Side-chain replacements in a minibinder against a Fis family transcriptional regulator

Target, a Fis family transcriptional regulator from Gammaproteobacteria: MRKSDKKLEKNIVLALTEACDDALKRYKGFEWLTHAVNFQCFPESLSIVCVFDTHESLVYTLADDKGDQLKASIEAKLLSFGIKAKGVKKRIVFDTEEACNTEHDGNWKRRLEGLQNAHHV

Starting binder, 74 residues: SYFDPDLDELEVIRVYFFFRTIYVKYKDSKTPEEILEVFDEFEEEIGSAFGLEDIDPKSLRRMFRKFLKVFFSQ

Folding the sequences together gives this model.
């Protein structure tokens, strides 16, 4: 991992920590988020999975413009840390603990590999 | 001060985000001891998603125990 990639990854994680804190306060049933990135293909490879507790919480968040507002807030937070990830909103995926339990027996490692097919460093 | 001094800045930031994720998930439903009991499973399942695969899980658990003492002593 190059020194410039480490600095960029640091700023991504810092921005996403703040975005996660904000989402926990604003979105019922929001639990956590994570990202995947390949710095050989940055920013197009930056993707984010937002995890809610239940399908009901996810449906509520998708209603009206709340889901789009969450995606916009994540993009804005990345930008505030100097991360220009144009098009990143199209690469934010919503998921649930409930679906992971039903489809993958709670195994997020397997589920995330299937969703993103990305390499972490 | 609960982080291993051998961790670089990026590792500390990743570990903090991971610990905070677990803490927020369970702080209202579990005691610190109960949270620590589920830590190994959580680390195994999603630790790699947080970029933690190069950090010894036993070291992560020790740091997490200290983290919990700080956050629950508030």
């Amino acid at each position: 991992m190059r020194k410039s990639d480490k600095k960029l990854e640091k700023n991504i994680v810092l921005a996403l920590t703040e975005a996660c804190d904000d989402a926990l306060k604003r979105y019922k049933g929001f639990e956590w988020l994570t990202h995947a990135v390949n710095f050989q293909c940055f920013p197009e490879s930056l993707s984010i999975v937002c995890v809610f507790d239940t399908h009901e919480s996810l449906v509520y968040t998708l209603a009206d413009d709340k889901g789009d507002q969450l995606k916009a807030s994540i993009e804005a937070k990345l930008l505030s840390f100097g991360i220009k990830a144009k098009g990143v909103k199209k690469r934010i995926v919503f998921d649930t603990e409930e679906a992971c339990n039903t489809e993958h027996d709670g195994n997020w490692k397997r589920r995330l590999e299937g969703l993103q097919n990305a390499h972490h460093v | 001060s609960y982080f291993d001094p051998d961790l670089d800045e990026l590792e500390v930031i990743r570990v903090y985000f991971f610990f905070r994720t677990i803490y927020v998930k369970y702080k209202d439903s579990k005691t610190p001891e109960e949270i620590l009991e589920v830590f190994d499973e959580f680390e195994e399942e999603i630790g790699s998603a947080f970029g933690l695969e190069d950090i010894d899980p036993k070291s992560l658990r020790r740091m997490f125990r200290k983290f919990l003492k700080v956050f629950f002593s508030q």

The site ran along a target helix, from the charged Lys6, Glu9 and Lys10, across a largely nonpolar stretch around Val13, to Asp21 and Leu24. It continued onto a strand spanning Glu31 to Thr34 and took in Trp108. The binder laid its first helix along the target helix, while its second met the strand and Trp108. All structures and binding outcomes here were computed, and none was measured. Each variant was built on the best design so far, the current lead, and compared with it.

The first variant changed binder glutamate 9 to tryptophan. This first-helix glutamate had rested against target Lys10 and formed a salt bridge with it. Swapping in tryptophan was predicted to leave a weaker binder. The variant could not be placed on the target with confidence, so its contacts were unknown, but losing a negative charge beside a lysine was a plausible cause.

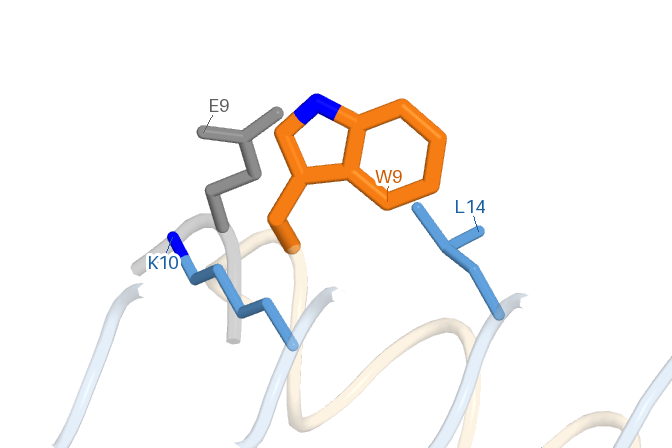
Binder glutamate 9 to tryptophan near target Lys10 and Leu14, with the old side chain gray, the new one orange and target residues blue. In every panel, a dashed line is a polar contact in that particular model; the text counts only contacts that most of the models share.

A turn along the same helix, binder isoleucine 13 was changed to leucine. The isoleucine had touched target Lys10, Val13 and Leu14. In this variant the modelled hold on the target was far stronger, and it became the current lead. Leu13 kept Lys10 and Leu14 but gave up Val13, so the contacts did not explain the gain. Leucine lacks isoleucine's branch next to the backbone and may have sat more comfortably in the helix.

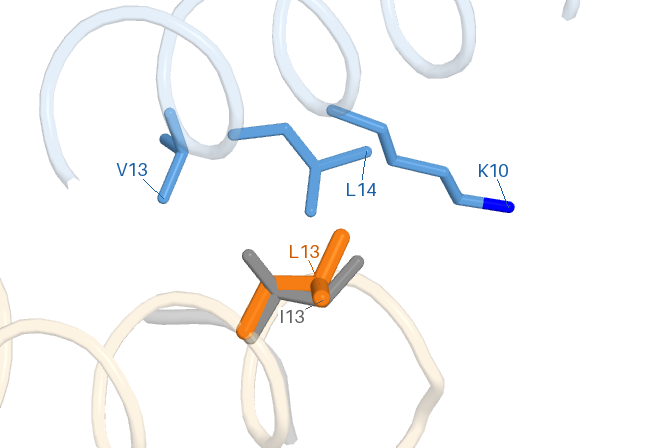
Binder isoleucine 13 to leucine, with target Lys10, Val13 and Leu14.

With Leu13 in place, binder glutamate 9, the salt-bridge partner of target Lys10, was changed to glutamine. Carrying glutamine, the binder was expected to attach far less firmly. No reliable bound arrangement emerged. Because glutamine is about the size of glutamate but neutral, the result suggested that charge mattered here.

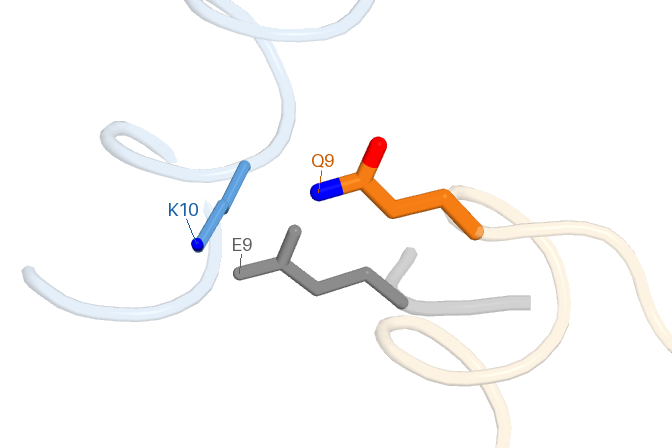
Binder glutamate 9 to glutamine, beside target Lys10.

The next replacement was binder leucine 10 to tyrosine. In the current lead, this first-helix leucine lay against target Met1, Glu9 and Lys10. Tyrosine was predicted to make a much weaker binder. The ring reached Met1 and Glu9 but not Lys10, and the salt bridges from binder Asp8 to target Lys6 and from binder Glu9 to target Lys10 both disappeared. The bulkier side chain probably displaced its charged neighbours.

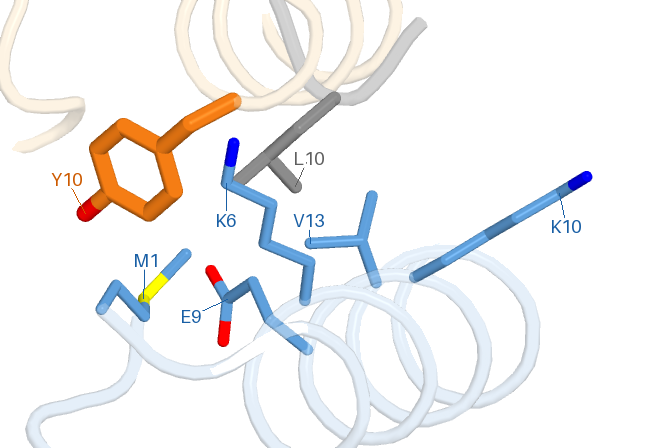
Binder leucine 10 to tyrosine, with target Met1, Lys6, Glu9, Lys10 and Val13.

Another variant changed binder leucine 10 to arginine, starting from the same contacts with target Met1, Glu9 and Lys10. Its computed hold was far weaker. Arg10 left those residues and hydrogen-bonded to the backbone of target Val37. Binder Glu9 switched from target Lys10 to Lys6, which binder Asp8 no longer bridged. A long, positive side chain seemed to suit this lysine-rich patch poorly, and the new bonds apparently did not compensate.

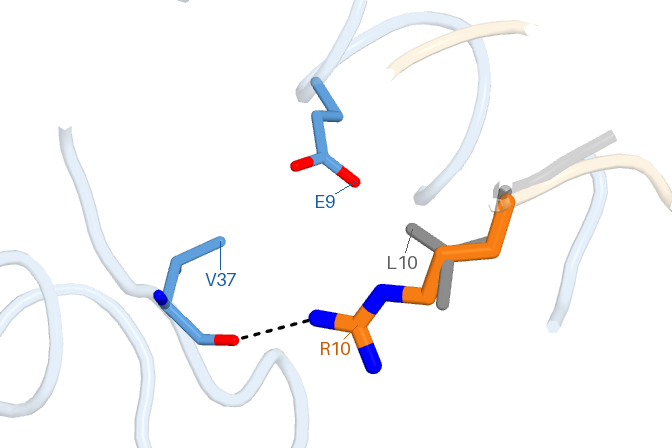
Binder leucine 10 to arginine, with target Glu9 and Val37 and the old binder laid onto the new pose.

Further along the first helix, binder arginine 20 was changed to lysine. The arginine had leaned on target Thr17 and formed a salt bridge with Asp21. With lysine, the binder was predicted to attach less firmly. The bridge survived but the Thr17 contact did not, suggesting that arginine's broad, flat end supplied useful packing as well as charge.

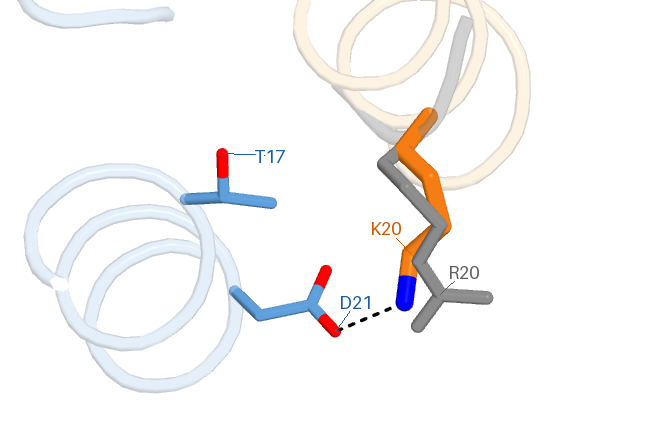
Binder arginine 20 to lysine, with target Thr17 and Asp21.

In the second helix, binder isoleucine 46, which nestled against target Trp32 and Trp108, was changed to phenylalanine. The replacement left a far weaker binder in the prediction. The model gave no trustworthy placement, though a rigid aromatic ring may have been too large for the space beside the tryptophans.

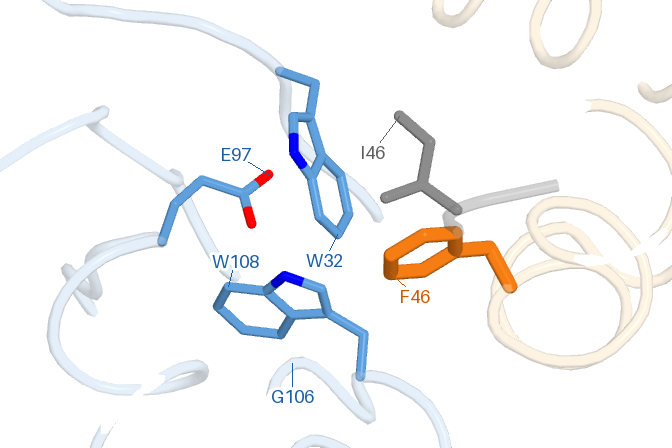
Binder isoleucine 46 to phenylalanine, with target Trp32, Glu97, Gly106 and Trp108.

Binder leucine 10, still in contact with target Met1, Glu9 and Lys10, was then changed to isoleucine. In this variant the predicted hold was weaker. Ile10 kept target Glu9 and picked up Lys6 but lost Met1 and Lys10. Since the side chains match in size and are similarly nonpolar, the position of the branch was the likely difference.

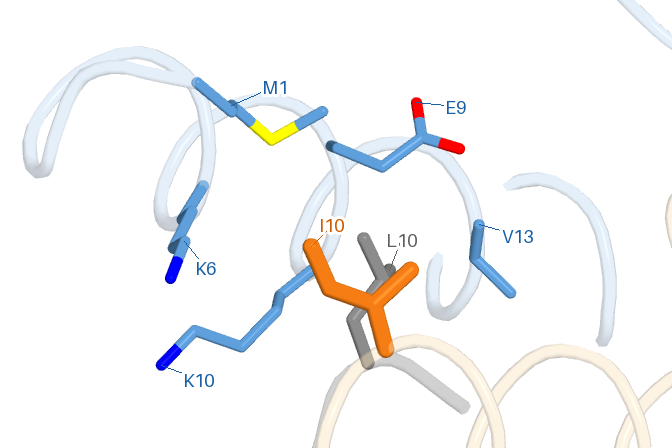
Binder leucine 10 to isoleucine, with target Met1, Lys6, Glu9, Lys10 and Val13.

Near the end of the first helix, binder lysine 25 was changed to serine. The lysine had formed a salt bridge with Glu31 on the target strand. Carrying serine, the binder was expected to attach much less firmly. Its position on the target was uncertain. A short, neutral serine could not have reproduced the bridge, which may have secured this end of the helix.

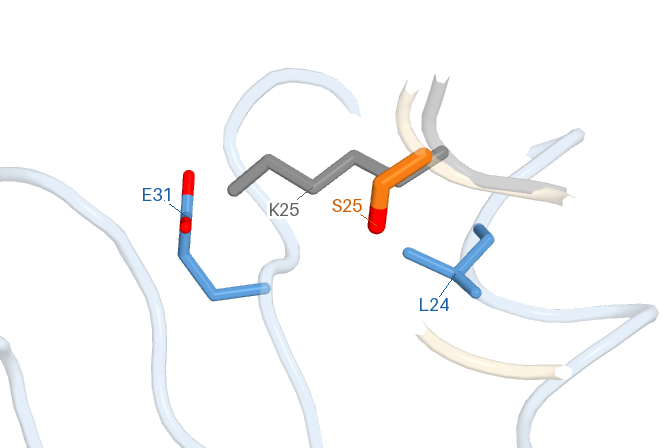
Binder lysine 25 to serine, with target Leu24 and Glu31 and the variant laid onto the earlier design's pose.

Binder phenylalanine 50, a second-helix residue lying against target Trp32, was changed to methionine. Putting in methionine gave a weaker predicted binder. Met50 still touched Trp32, but binder Phe17 lost its contact with target Val13. A flexible chain may have braced the interface less well than the ring, with effects reaching the other helix.

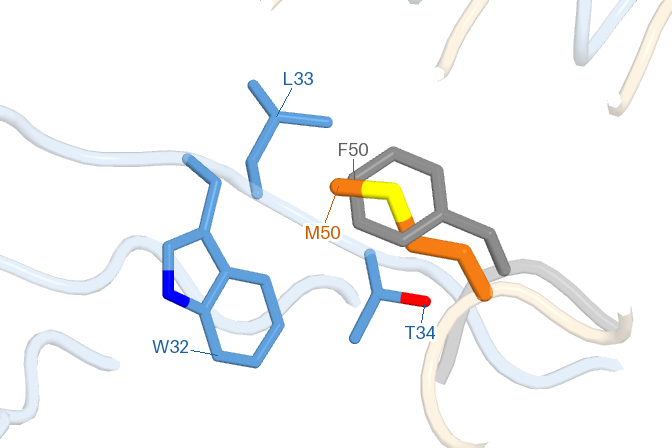
Binder phenylalanine 50 to methionine, with target Trp32, Leu33 and Thr34.

Also in the second helix, binder glutamate 43 was changed to leucine. The glutamate had made no consistent contact with the target. The variant's modelled hold was stronger, and it became the current lead, carrying Leu13 and Leu43. The leucine made no lasting contact either, so direct interactions did not account for the gain. It may have steadied the binder's own fold.

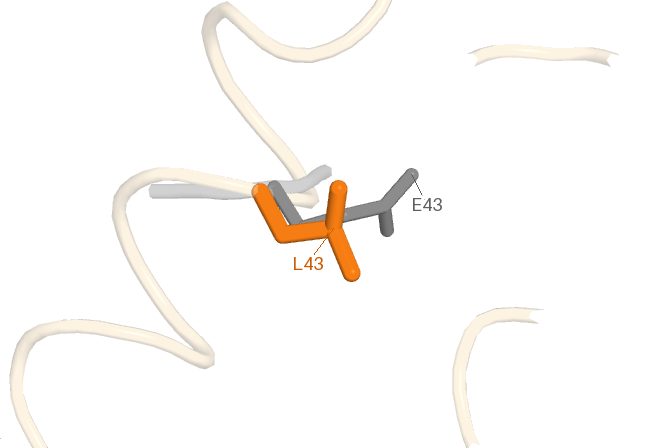
Binder glutamate 43 to leucine, with no target residue near enough to be drawn.

On this background, binder leucine 10, which now touched target Lys6, Glu9 and Lys10, was changed to valine. With valine, the binder was computed to attach far less firmly. Val10 kept the lysines but lost target Glu9. Binder Asp8 also lost its bridge to target Lys6, and binder Val24 its contact with target Lys25. Valine, shorter and branched at the backbone, probably could not fill leucine's place.

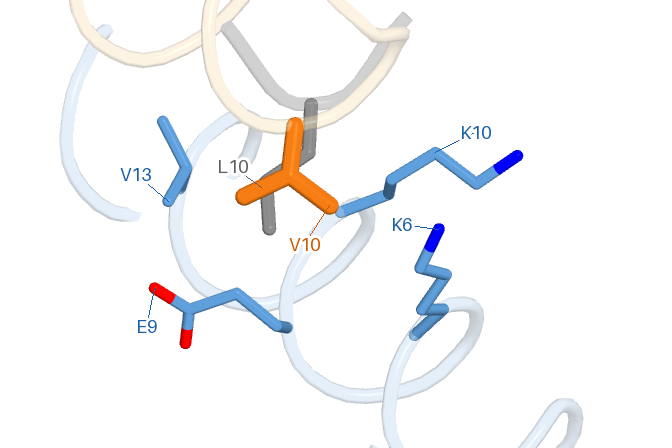
Binder leucine 10 to valine, with target Lys6, Glu9, Lys10 and Val13.

Next, binder valine 24 was changed to tyrosine. This first-helix valine had sat against target Leu24 and Lys25. Swapping in tyrosine was predicted to leave a far weaker binder. Tyr24 retained only Leu24, and binder Tyr16 came away from target Thr17. The large ring may have wedged the helices apart where valine had let them lie close.

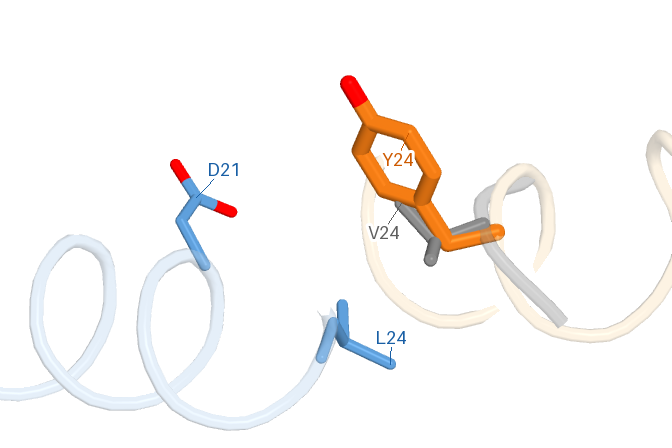
Binder valine 24 to tyrosine, with target Asp21 and Leu24 and the old binder laid onto the new pose.

In the middle of the first helix, binder phenylalanine 17 was changed to leucine. Its ring had touched Val13, Leu16, Thr17 and Cys20 on the target helix and Leu33 on the strand. In the leucine variant, the expected hold was much weaker. No dependable complex was obtained. Leucine, though also nonpolar, probably lacked the reach and flat surface to fill this pocket.

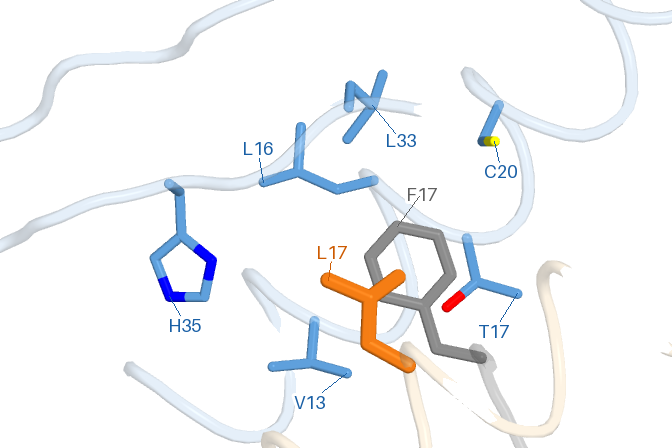
Binder phenylalanine 17 to leucine, with target Val13, Leu16, Thr17, Cys20, Leu33 and His35.

Binder leucine 13, resting on target Lys10 and Leu14, was then changed to alanine. Carrying alanine, the binder was predicted to attach more firmly, and this became the current lead, with Leu43 retained. Ala13 kept target Leu14 and traded Lys10 for Val13, while binder Leu10 lost contact with target Lys6. Alanine is small and favors helices even more than leucine, so an easy helical fit may have mattered more here than bulk.

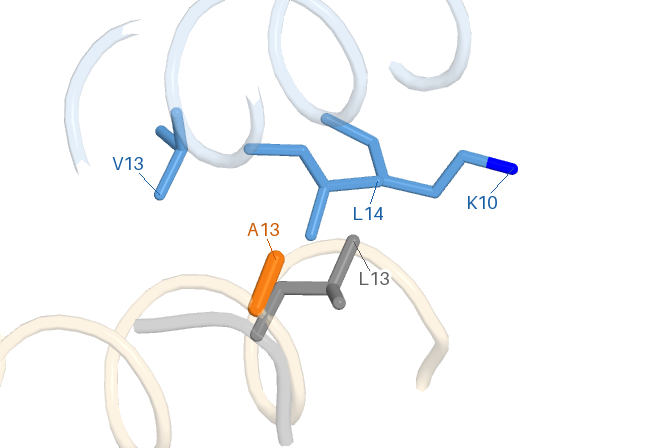
Binder leucine 13 to alanine, with target Lys10, Val13 and Leu14.

The following variant changed binder phenylalanine 50, the neighbour of target Trp32, to tryptophan. This replacement was modelled as leaving a weaker binder. Trp50 still met Trp32, but binder Glu45 now lay close to target Glu97. The larger ring may have shifted the second helix enough to bring these like charges together, without finding a new partner itself.

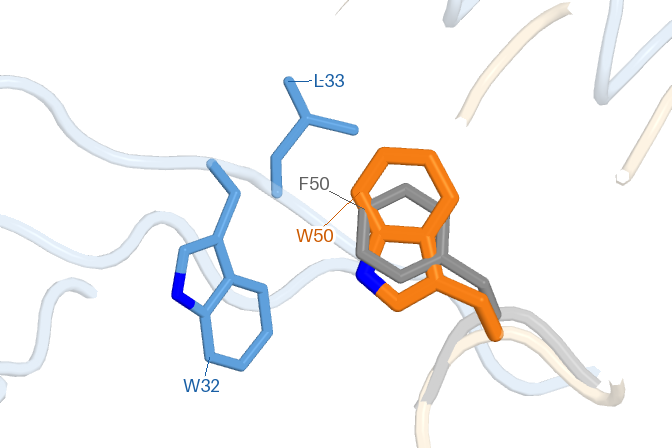
Binder phenylalanine 50 to tryptophan, with target Trp32 and Leu33.

Binder glutamate 9, still bridged to target Lys10, was changed to aspartate. The predicted hold was about the same, and the current lead was kept. The shorter Asp9 only grazed Lys10, while binder Leu10 regained target Lys6. Set beside tryptophan and glutamine, this suggested that a negative charge near the target's lysines counted for more than one particular salt bridge.

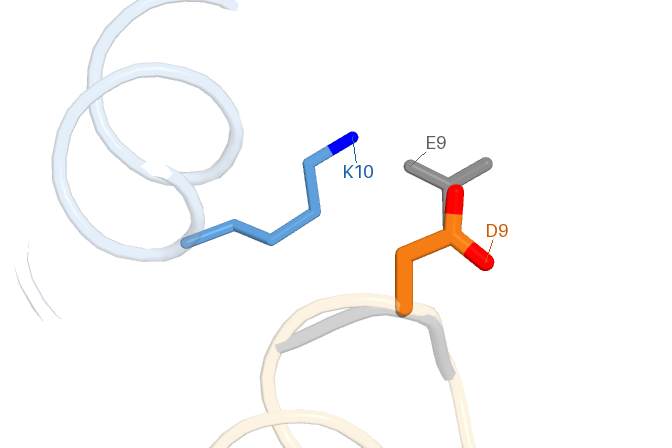
Binder glutamate 9 to aspartate, beside target Lys10.

The best design overall differed from the start by isoleucine 13 to alanine, reached through leucine, and glutamate 43 to leucine. It was predicted to bind far better than the starting design, and its interface was modelled with confidence.

Final binder: SYFDPDLDELEVARVYFFFRTIYVKYKDSKTPEEILEVFDEFLEEIGSAFGLEDIDPKSLRRMFRKFLKVFFSQ

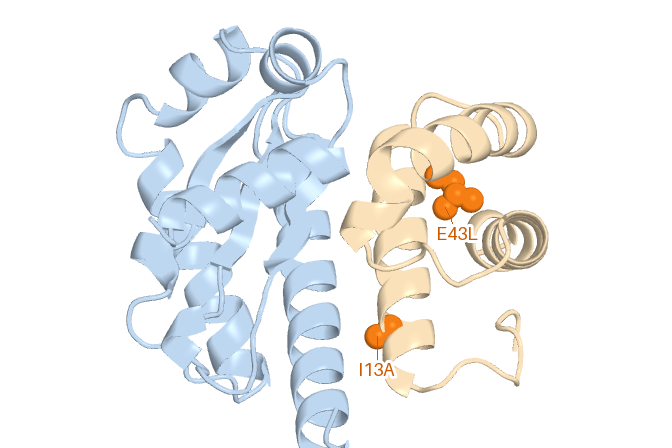
The whole final complex, with the target pale blue, the binder pale orange and the side chains that differ from the start, Ala13 and Leu43, as orange spheres.

Taken together, the predictions favored a closely fitted nonpolar core flanked by complementary charges. On the binder's first helix, that meant Phe17 in the pocket between the target's helix and strand, leucine at 10 against target Glu9 and Lys10, a small helix-forming residue at 13 over target Val13 and Leu14, and a compact valine at 24. On the second helix, Ile46 and Phe50 suited the surface around target Trp32, and leucine was preferred to glutamate at 43, away from direct contact.

The favored charges were an acid at binder position 9 near target Lys10, arginine at 20 opposite target Asp21, and lysine at 25 opposite target Glu31. The salt bridges from binder Asp8 and Arg14 to target Lys6 and Glu9, and the backbone hydrogen bond from binder Ala49 to target Thr34, appeared in both the starting and final models, but those positions were never varied. The predictions argued against neutralizing binder positions 9 or 25, shrinking Phe17, putting aromatic rings at 10, 24 or 46, and exchanging Phe50 for a more flexible or larger side chain. Even conservative replacements of Leu10 and Arg20 reduced predicted binding, so shape appeared to matter there as well as chemical class.